User: The target is nicotinamide-nucleotide adenylyltransferase from Candidatus Micrarchaeota.

Target sequence: MKRALFIGRFQPFHHGHYYAIKKLMKKHDEVVVVIGSSEDGFTTENPFTCGERIEMMRLCFNKGDLAKVVIIPVPDVNDNRIWVDHLYMHIPPIDIESVYSNNALVKMLFSKHGILVKAVDYYDRGPKEGTNIRKLMGEGNREWVKHVPKEVAKYLDLIEAEQRIKKIVRMGGRHV

Starting minibinder: MSLFDFFDYLVDNETFFEKLEEWLKENGISKEEFLESLDDDLILAFFRYLFGDEFYREYLRRRR

The predicted pose of the binder on its target:
């Protein structure tokens, strides 16, 4: 068995994430997708709950693809020294061939264990794509729809994502 | 805001580790001791070195 580990926040799940997972599925038997900061939601940087992020992701894949995707929520831990061990306590730990993330802190934390973290190609989208999408939502600018799969756009409208983000911003990110 | 929220910066491994070795040497920091501690302040100082002062000012602004 060959597994890829893909680590992100998915705030929200967007096209870059989708294509990265599809690409990893072509090269691996399973993709273990770690949703970081899994206990966060309704904040400026993490407006969507882990459950909502899981739903967005699952809506984009057929049943055959979902059989290859293992979605694992991982809560934050405030100790960099144990972060990788903490992660491995949550995931299926064997047959991890490669680790993927566009997060520099993830790269640093894995380096303690001698593990190289590979960048993920977002097809002309930078690692700040989630930040840009959330900014557009807060402005009421519908251009964000172009940056997410159609299934995600429909889901984000169903949960009133623009209104949620606007409310978070108006309240200074303290009360949602 | 967690540090993970902020460090979505793309950097290739060659550049990352070459700059880490340079920064450790310039600051008289043992690589072994650095990796054993993974101290938040030291990591932030390295990322300031790697990504520049504009990164650090953005970080300060966003963390409030």
């Amino acid at each position: 068995m060959k597994r890829a580990l893909f680590i992100g926040r998915f705030q929200p799940f967007h096209h870059g994430h989708y294509y990265a997972i599809k690409k990893l599925m072509k090269k691996h038997d399973e993709v273990v997708v770690v949703i970081g900061s899994s206990e966060d939601g309704f904040t400026t940087e993490n407006p969507f709950t882990c459950g909502e992020r899981i739903e967005m992701m699952r809506l984009c894949f057929n049943k055959g693809d979902l059989a290859k995707v293992v979605i694992i929520p991982v809560p934050d831990v405030n100790d960099n020294r144990i972060w990788v061990d903490h992660l491995y306590m949550h995931i299926p730990p064997i047959d991890i061939e490669s680790v993927y993330s566009n997060n520099a802190l993830v790269k640093m934390l894995f380096s303690k264990h001698g593990i190289l973290v590979k960048a993920v190609d977002y097809y002309d989208r930078g690692p700040k794509e989630g930040t840009n999408i959330r900014k557009l939502m807060g402005e009421g600018n519908r251009e964000w729809v172009k940056h997410v799969p159609k299934e995600v756009a429909k889901y984000l409208d169903l949960i009133e994502a623009e209104q949620r983000i606007k409310k978070i911003v108006r309240m200074g990110g303290r009360h949602v | 805001m967690s540090l993970f929220d902020f460090f979505d910066y793309l950097v290739d491994n060659e550049t990352f580790f070459e700059k880490l070795e340079e920064w450790l040497k310039e600051n008289g920091i043992s690589k072994e001791e650095f990796l054993e501690s993974l101290d938040d302040d030291l990591i932030l100082a390295f990322f300031r070195y790697l990504f520049g002062d504009e990164f650090y000012r953005e970080y300060l602004r966003r963390r409030r």

Advisor: All structures and binding changes here are computed predictions, unconfirmed by experiment.

User: What does F16A+I43L do in the first trial?

Advisor: Predicted binding is much weaker, so the starting design remains the incumbent. Binder F16 in helix 1 rests against target K107 and M108, and binder I43 in helix 3 against target L105 and M108. The variant cannot be placed reliably. Lost hydrophobic cover is a plausible cause, but neither substitution is isolated.

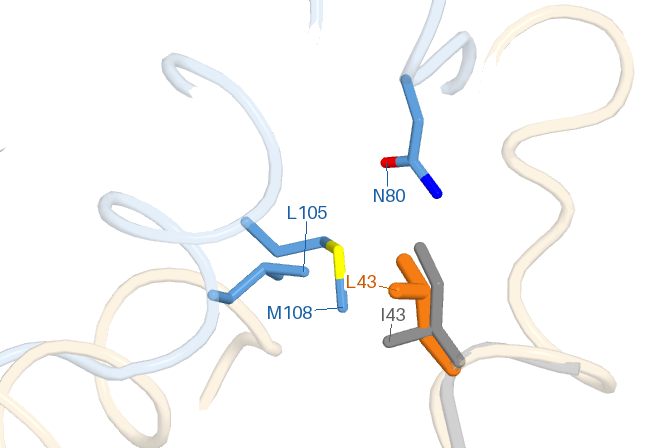
I43L overlaid on the earlier pose, with the old side chain gray, the new one orange, and target N80, L105 and M108 blue. In every panel, a dashed line is a polar contact in that particular model; the discussion ignores those that don't recur across predictions.

User: And F47L?

Advisor: It makes predicted binding far weaker. In helix 3, F47 covers target A104, L105 and M108, and with leucine no dependable pose emerges. This patch seems to need the ring's broad surface.

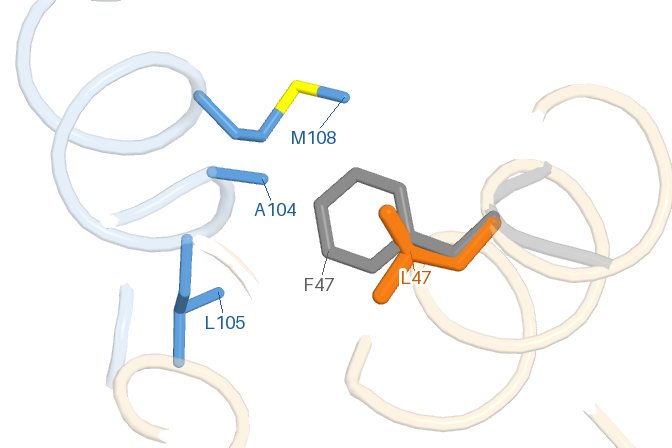
F47L overlaid on the earlier pose, beside target A104, L105 and M108.

User: What about L35Y?

Advisor: Predicted binding is stronger, and this becomes the incumbent. L35 in helix 2 hardly reaches target S111 and K112, whereas tyrosine lies against both and hydrogen-bonds to S111. The longer reach probably outweighs binder L38 losing contact with target M108.

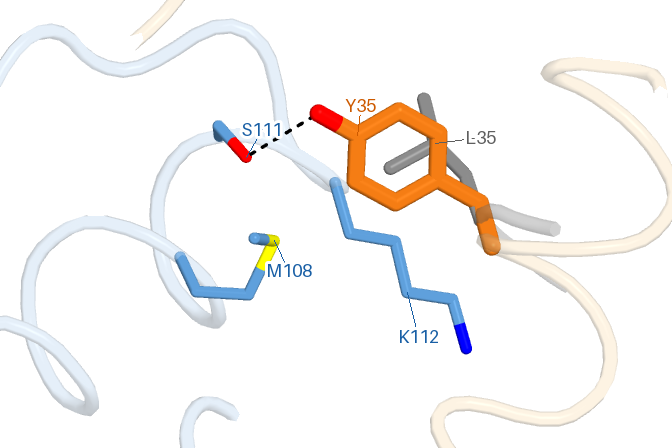
L35Y beside target M108, S111 and K112.

User: How does F4S+R48H fare?

Advisor: Modelled binding is much weaker, with no trustworthy pose. In the incumbent's opening loop, F4 touches target L105 and V106, and its backbone hydrogen-bonds to target N103. Binder R48 in helix 3 has no stable contact, which casts suspicion on the lost ring without proving it responsible.

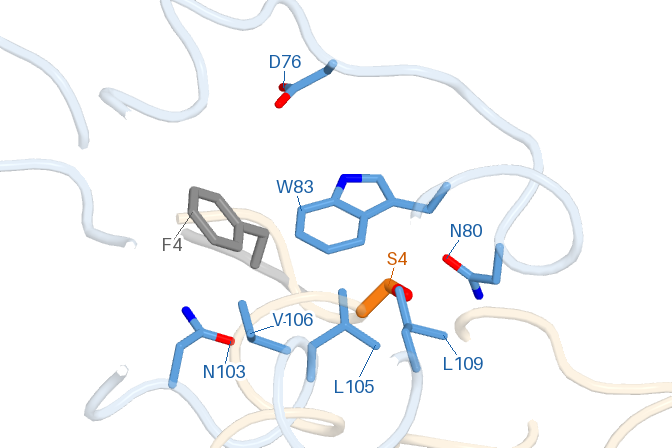
F4S overlaid on the earlier pose, near target N103, L105 and V106.

User: And L10A+F46W?

Advisor: The pair gives weaker predicted binding. Alanine keeps the binder loop's contact with target N102, but tryptophan in helix 3 only grazes target M108, where F46 sat snugly. Binder L38 also trades target L109 for M108. Poorer fit at either substituted site could be responsible.

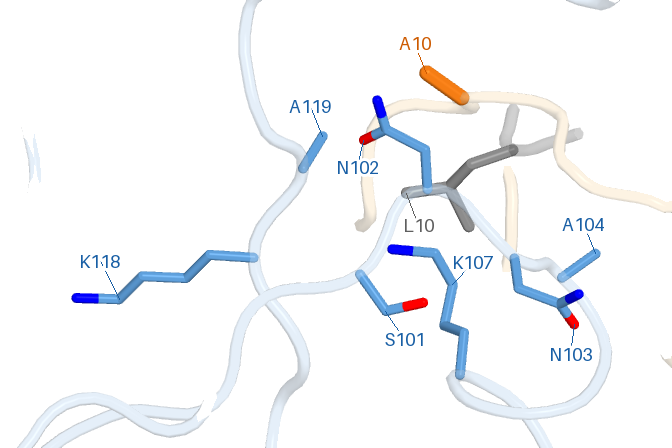
L10A near target N102, N103 and A104.

User: What happens with Y35F?

Advisor: Predicted binding is about the same, so Y35 stays. Phenylalanine gives up the hydrogen bond to target S111, keeps target K112 and reaches target M108. That suggests the ring matters more than the hydroxyl.

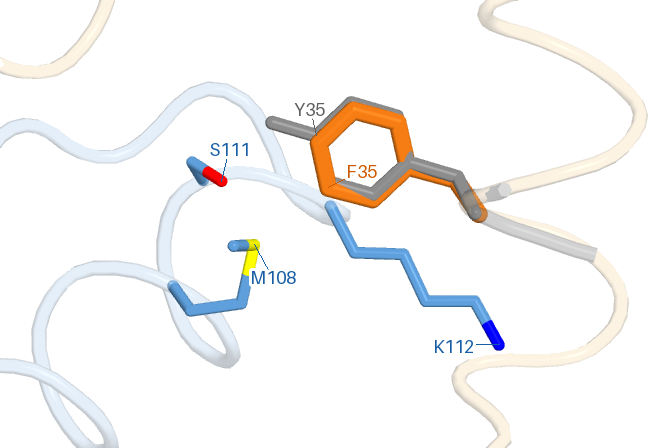
Y35F beside target M108, S111 and K112.

User: What about F6V+F7E?

Advisor: Binding is predicted to be stronger, and both carry forward. In the binder's loop, F6 had no consistent partner, while V6 meets target A104 and L105. Binder position 7 exchanges a backbone hydrogen bond with target A104 for a salt bridge with target R9. The binder repositions, its L3 taking over target N103 and V106 from its F4. Charge pairing and nonpolar contact may both contribute.

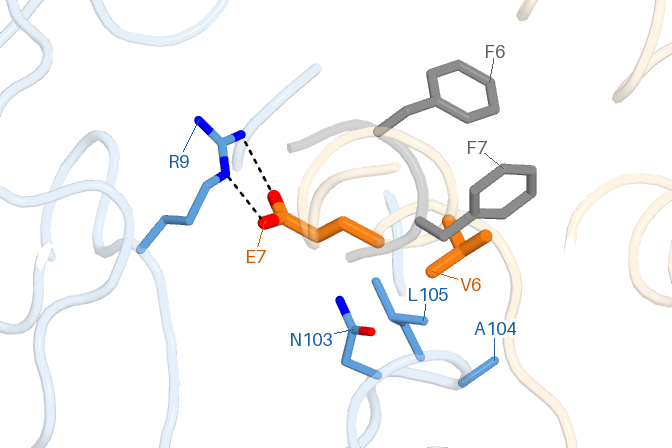
F6V+F7E with target R9, N103, A104 and L105.

User: And L38N+R64F?

Advisor: Predicted binding is weaker. Binder loop residue L38 lies against target N80, R81 and K112. Asparagine meets target D79 and R81 and bonds to the N80 backbone, but leaves K112, and binder Y35 loosens against target S111. Binder position 64 has no lasting contact either way, so losing leucine is the likelier cause.

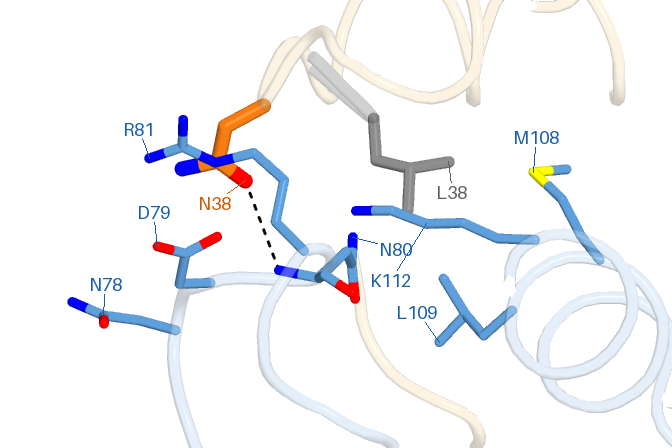
L38N near target D79, N80, R81 and K112.

User: What does E36Q do?

Advisor: Computed binding hardly changes, and the incumbent stands. Either side chain in helix 2 only brushes target R81, so this charge appears to contribute little.

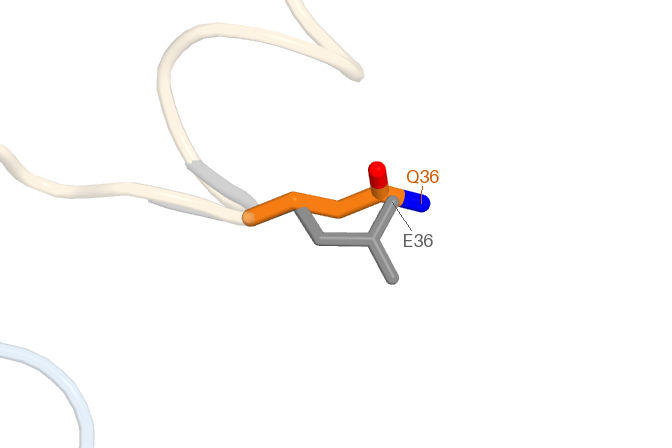
E36Q, with no target residue near enough to draw.

User: How about N13R+F34V?

Advisor: Predicted binding becomes far weaker. N13 in helix 1 hydrogen-bonds to target K107 and the target V117 backbone, while F34 in helix 2 touches target M108. No reliable pose remains. Arginine may be too long for those bonds, or valine too short to reach the methionine.

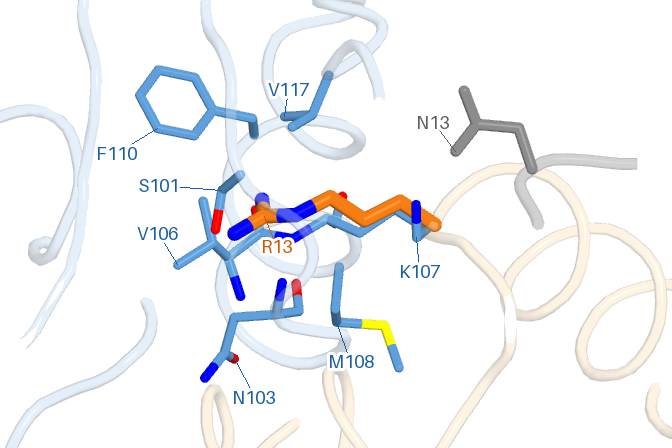
N13R overlaid on the earlier pose, near target K107 and V117.

User: And F17W+I43A?

Advisor: The prediction is weaker binding. F17 in helix 1 spans target S111 and L116, but tryptophan retains only S111. Binder position 43 moves from target N80 to M108. An oversized ring or the trimmed aliphatic side chain could each spoil the fit.

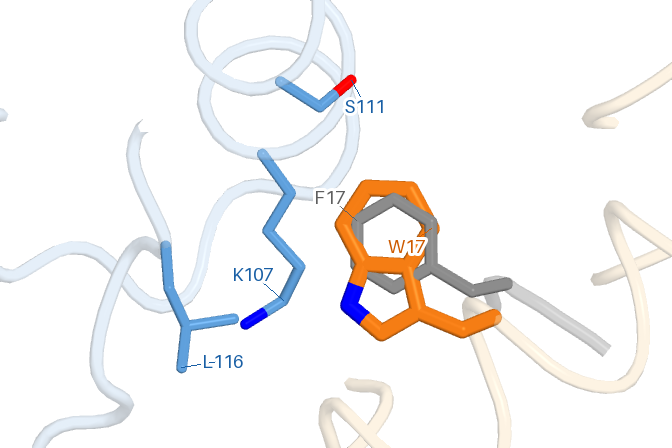
F17W beside target K107, S111 and L116.

User: What about F17L+F51K?

Advisor: Here predicted binding is much weaker. Leucine only skims target S111 and L116, and lysine in helix 3 loses the contact F51 had with target A104. The binder moves, taking its L3 off target N103 and V106. Either lost ring may have helped hold it in place.

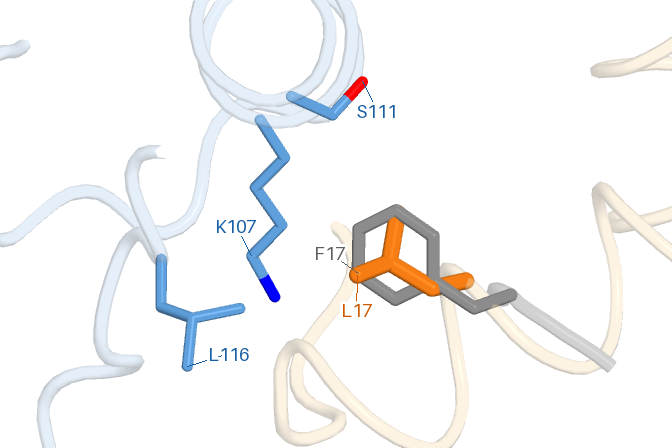
F17L beside target K107, S111 and L116.

User: How does E7K+F47Y fare?

Advisor: Far weaker binding is predicted. Reversing the charge removes the salt bridge to target R9, and lysine settles against target K128. Tyrosine keeps target A104 but replaces nonpolar contact with target L105 by a hydrogen bond to its backbone, and the pose changes. Charge repulsion and a hydroxyl on a greasy patch are both plausible costs.

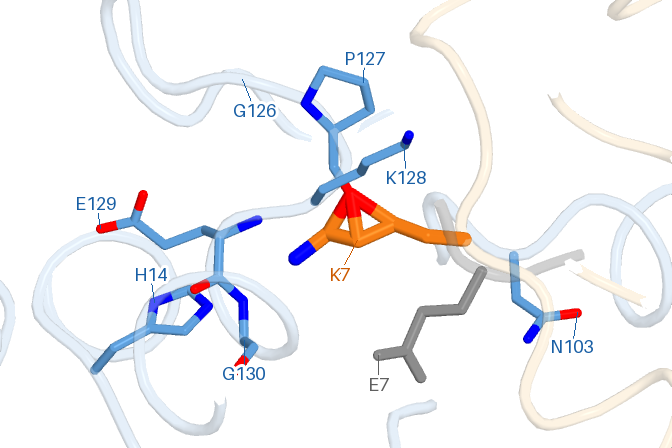
E7K near target N103, P127 and K128.

User: And M1I+L3M?

Advisor: Predicted binding is stronger, making this the incumbent. Binder M3 keeps leucine's contacts with target N103 and V106, including the backbone hydrogen bond, and exchanges target W83 and L105 for I7, G8 and R9. Binder I1 scarcely reaches target L105, which M1 rested on. Methionine's flexible reach at position 3 may explain the gain, though it is not tested alone.

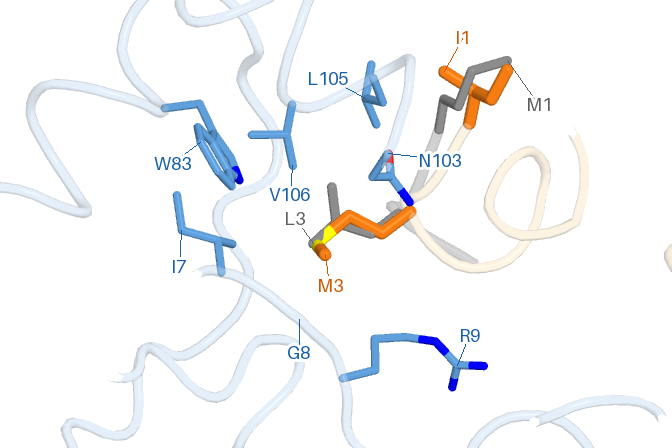
M1I+L3M with target I7, G8, R9, N103, L105 and V106.

User: What does F4S+K31L do?

Advisor: It leaves predicted binding about level and is not kept. Serine touches target R9 and E45 as F4 does, and position 31 in helix 2 stays off the interface. Unlike in the earlier F4S trial, binder M3 now holds target N103 and V106, probably making the ring dispensable, although the accompanying substitution also differs.

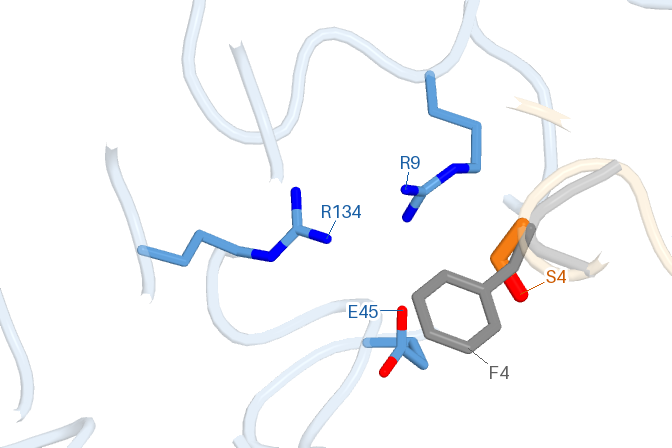
F4S beside target R9, E45 and R134.

User: What about F34N+R64I?

Advisor: Modelled binding is far weaker. Asparagine loses binder F34's contact with target M108, and binder M3 slips off target G8 and R9. The binder's last residue gives up only a glancing touch on target G173, so the missing ring is the likelier cause.

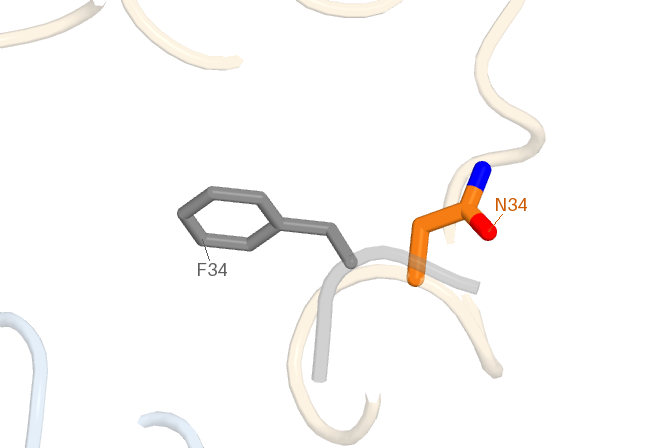
F34N, with the old binder overlaid on the new pose and no target residue near enough to draw.

User: And F16L+R64Q?

Advisor: Predicted binding is essentially unchanged, so the incumbent stays. Leucine keeps target K107 but not M108, which binder F47 picks up, perhaps in compensation. Glutamine loses the faint contact with target G173.

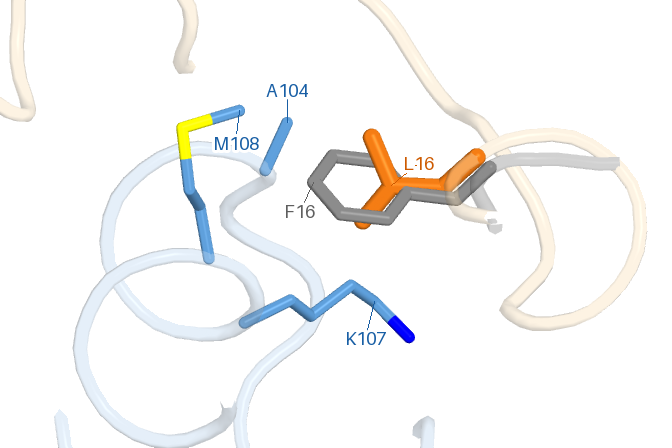
F16L beside target A104, K107 and M108.

User: Which design is best overall?

Advisor: The one carrying M1I+L3M+F6V+F7E+L35Y, with a confidently modelled interface and much stronger predicted binding than the start.

Final sequence: ISMFDVEDYLVDNETFFEKLEEWLKENGISKEEFYESLDDDLILAFFRYLFGDEFYREYLRRRR

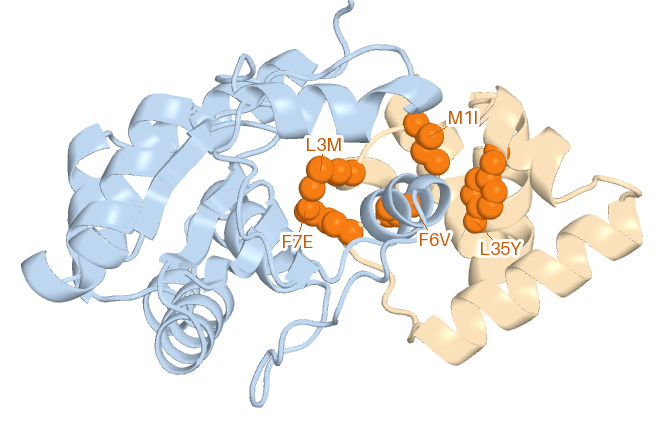
The final complex, with the target pale blue, the binder pale orange and side chains that differ from the start as orange spheres.

User: What does this target want from a binder?

Advisor: The predictions favor hydrophobic cover along the target helix bearing A104, L105 and M108, supplied by binder V6, F16, L20, F34, F46, F47 and F51. Single substitutions support phenylalanine at binder position 47 and an aromatic ring at 35, beside target K112. Paired substitutions suggest methionine at 3, an acid at 7 facing target R9 and R134, asparagine at 13 for hydrogen bonds, phenylalanine at 17 and 34, and leucine at 38 near target N80.

They disfavor shrinking binder F47 and, less certainly, tryptophan at 17 or 46, positive charge at 7, 13 or 51, and small or polar residues at 34. Binder positions 31 and 36 look tolerant, as does 4 once position 3 anchors the loop.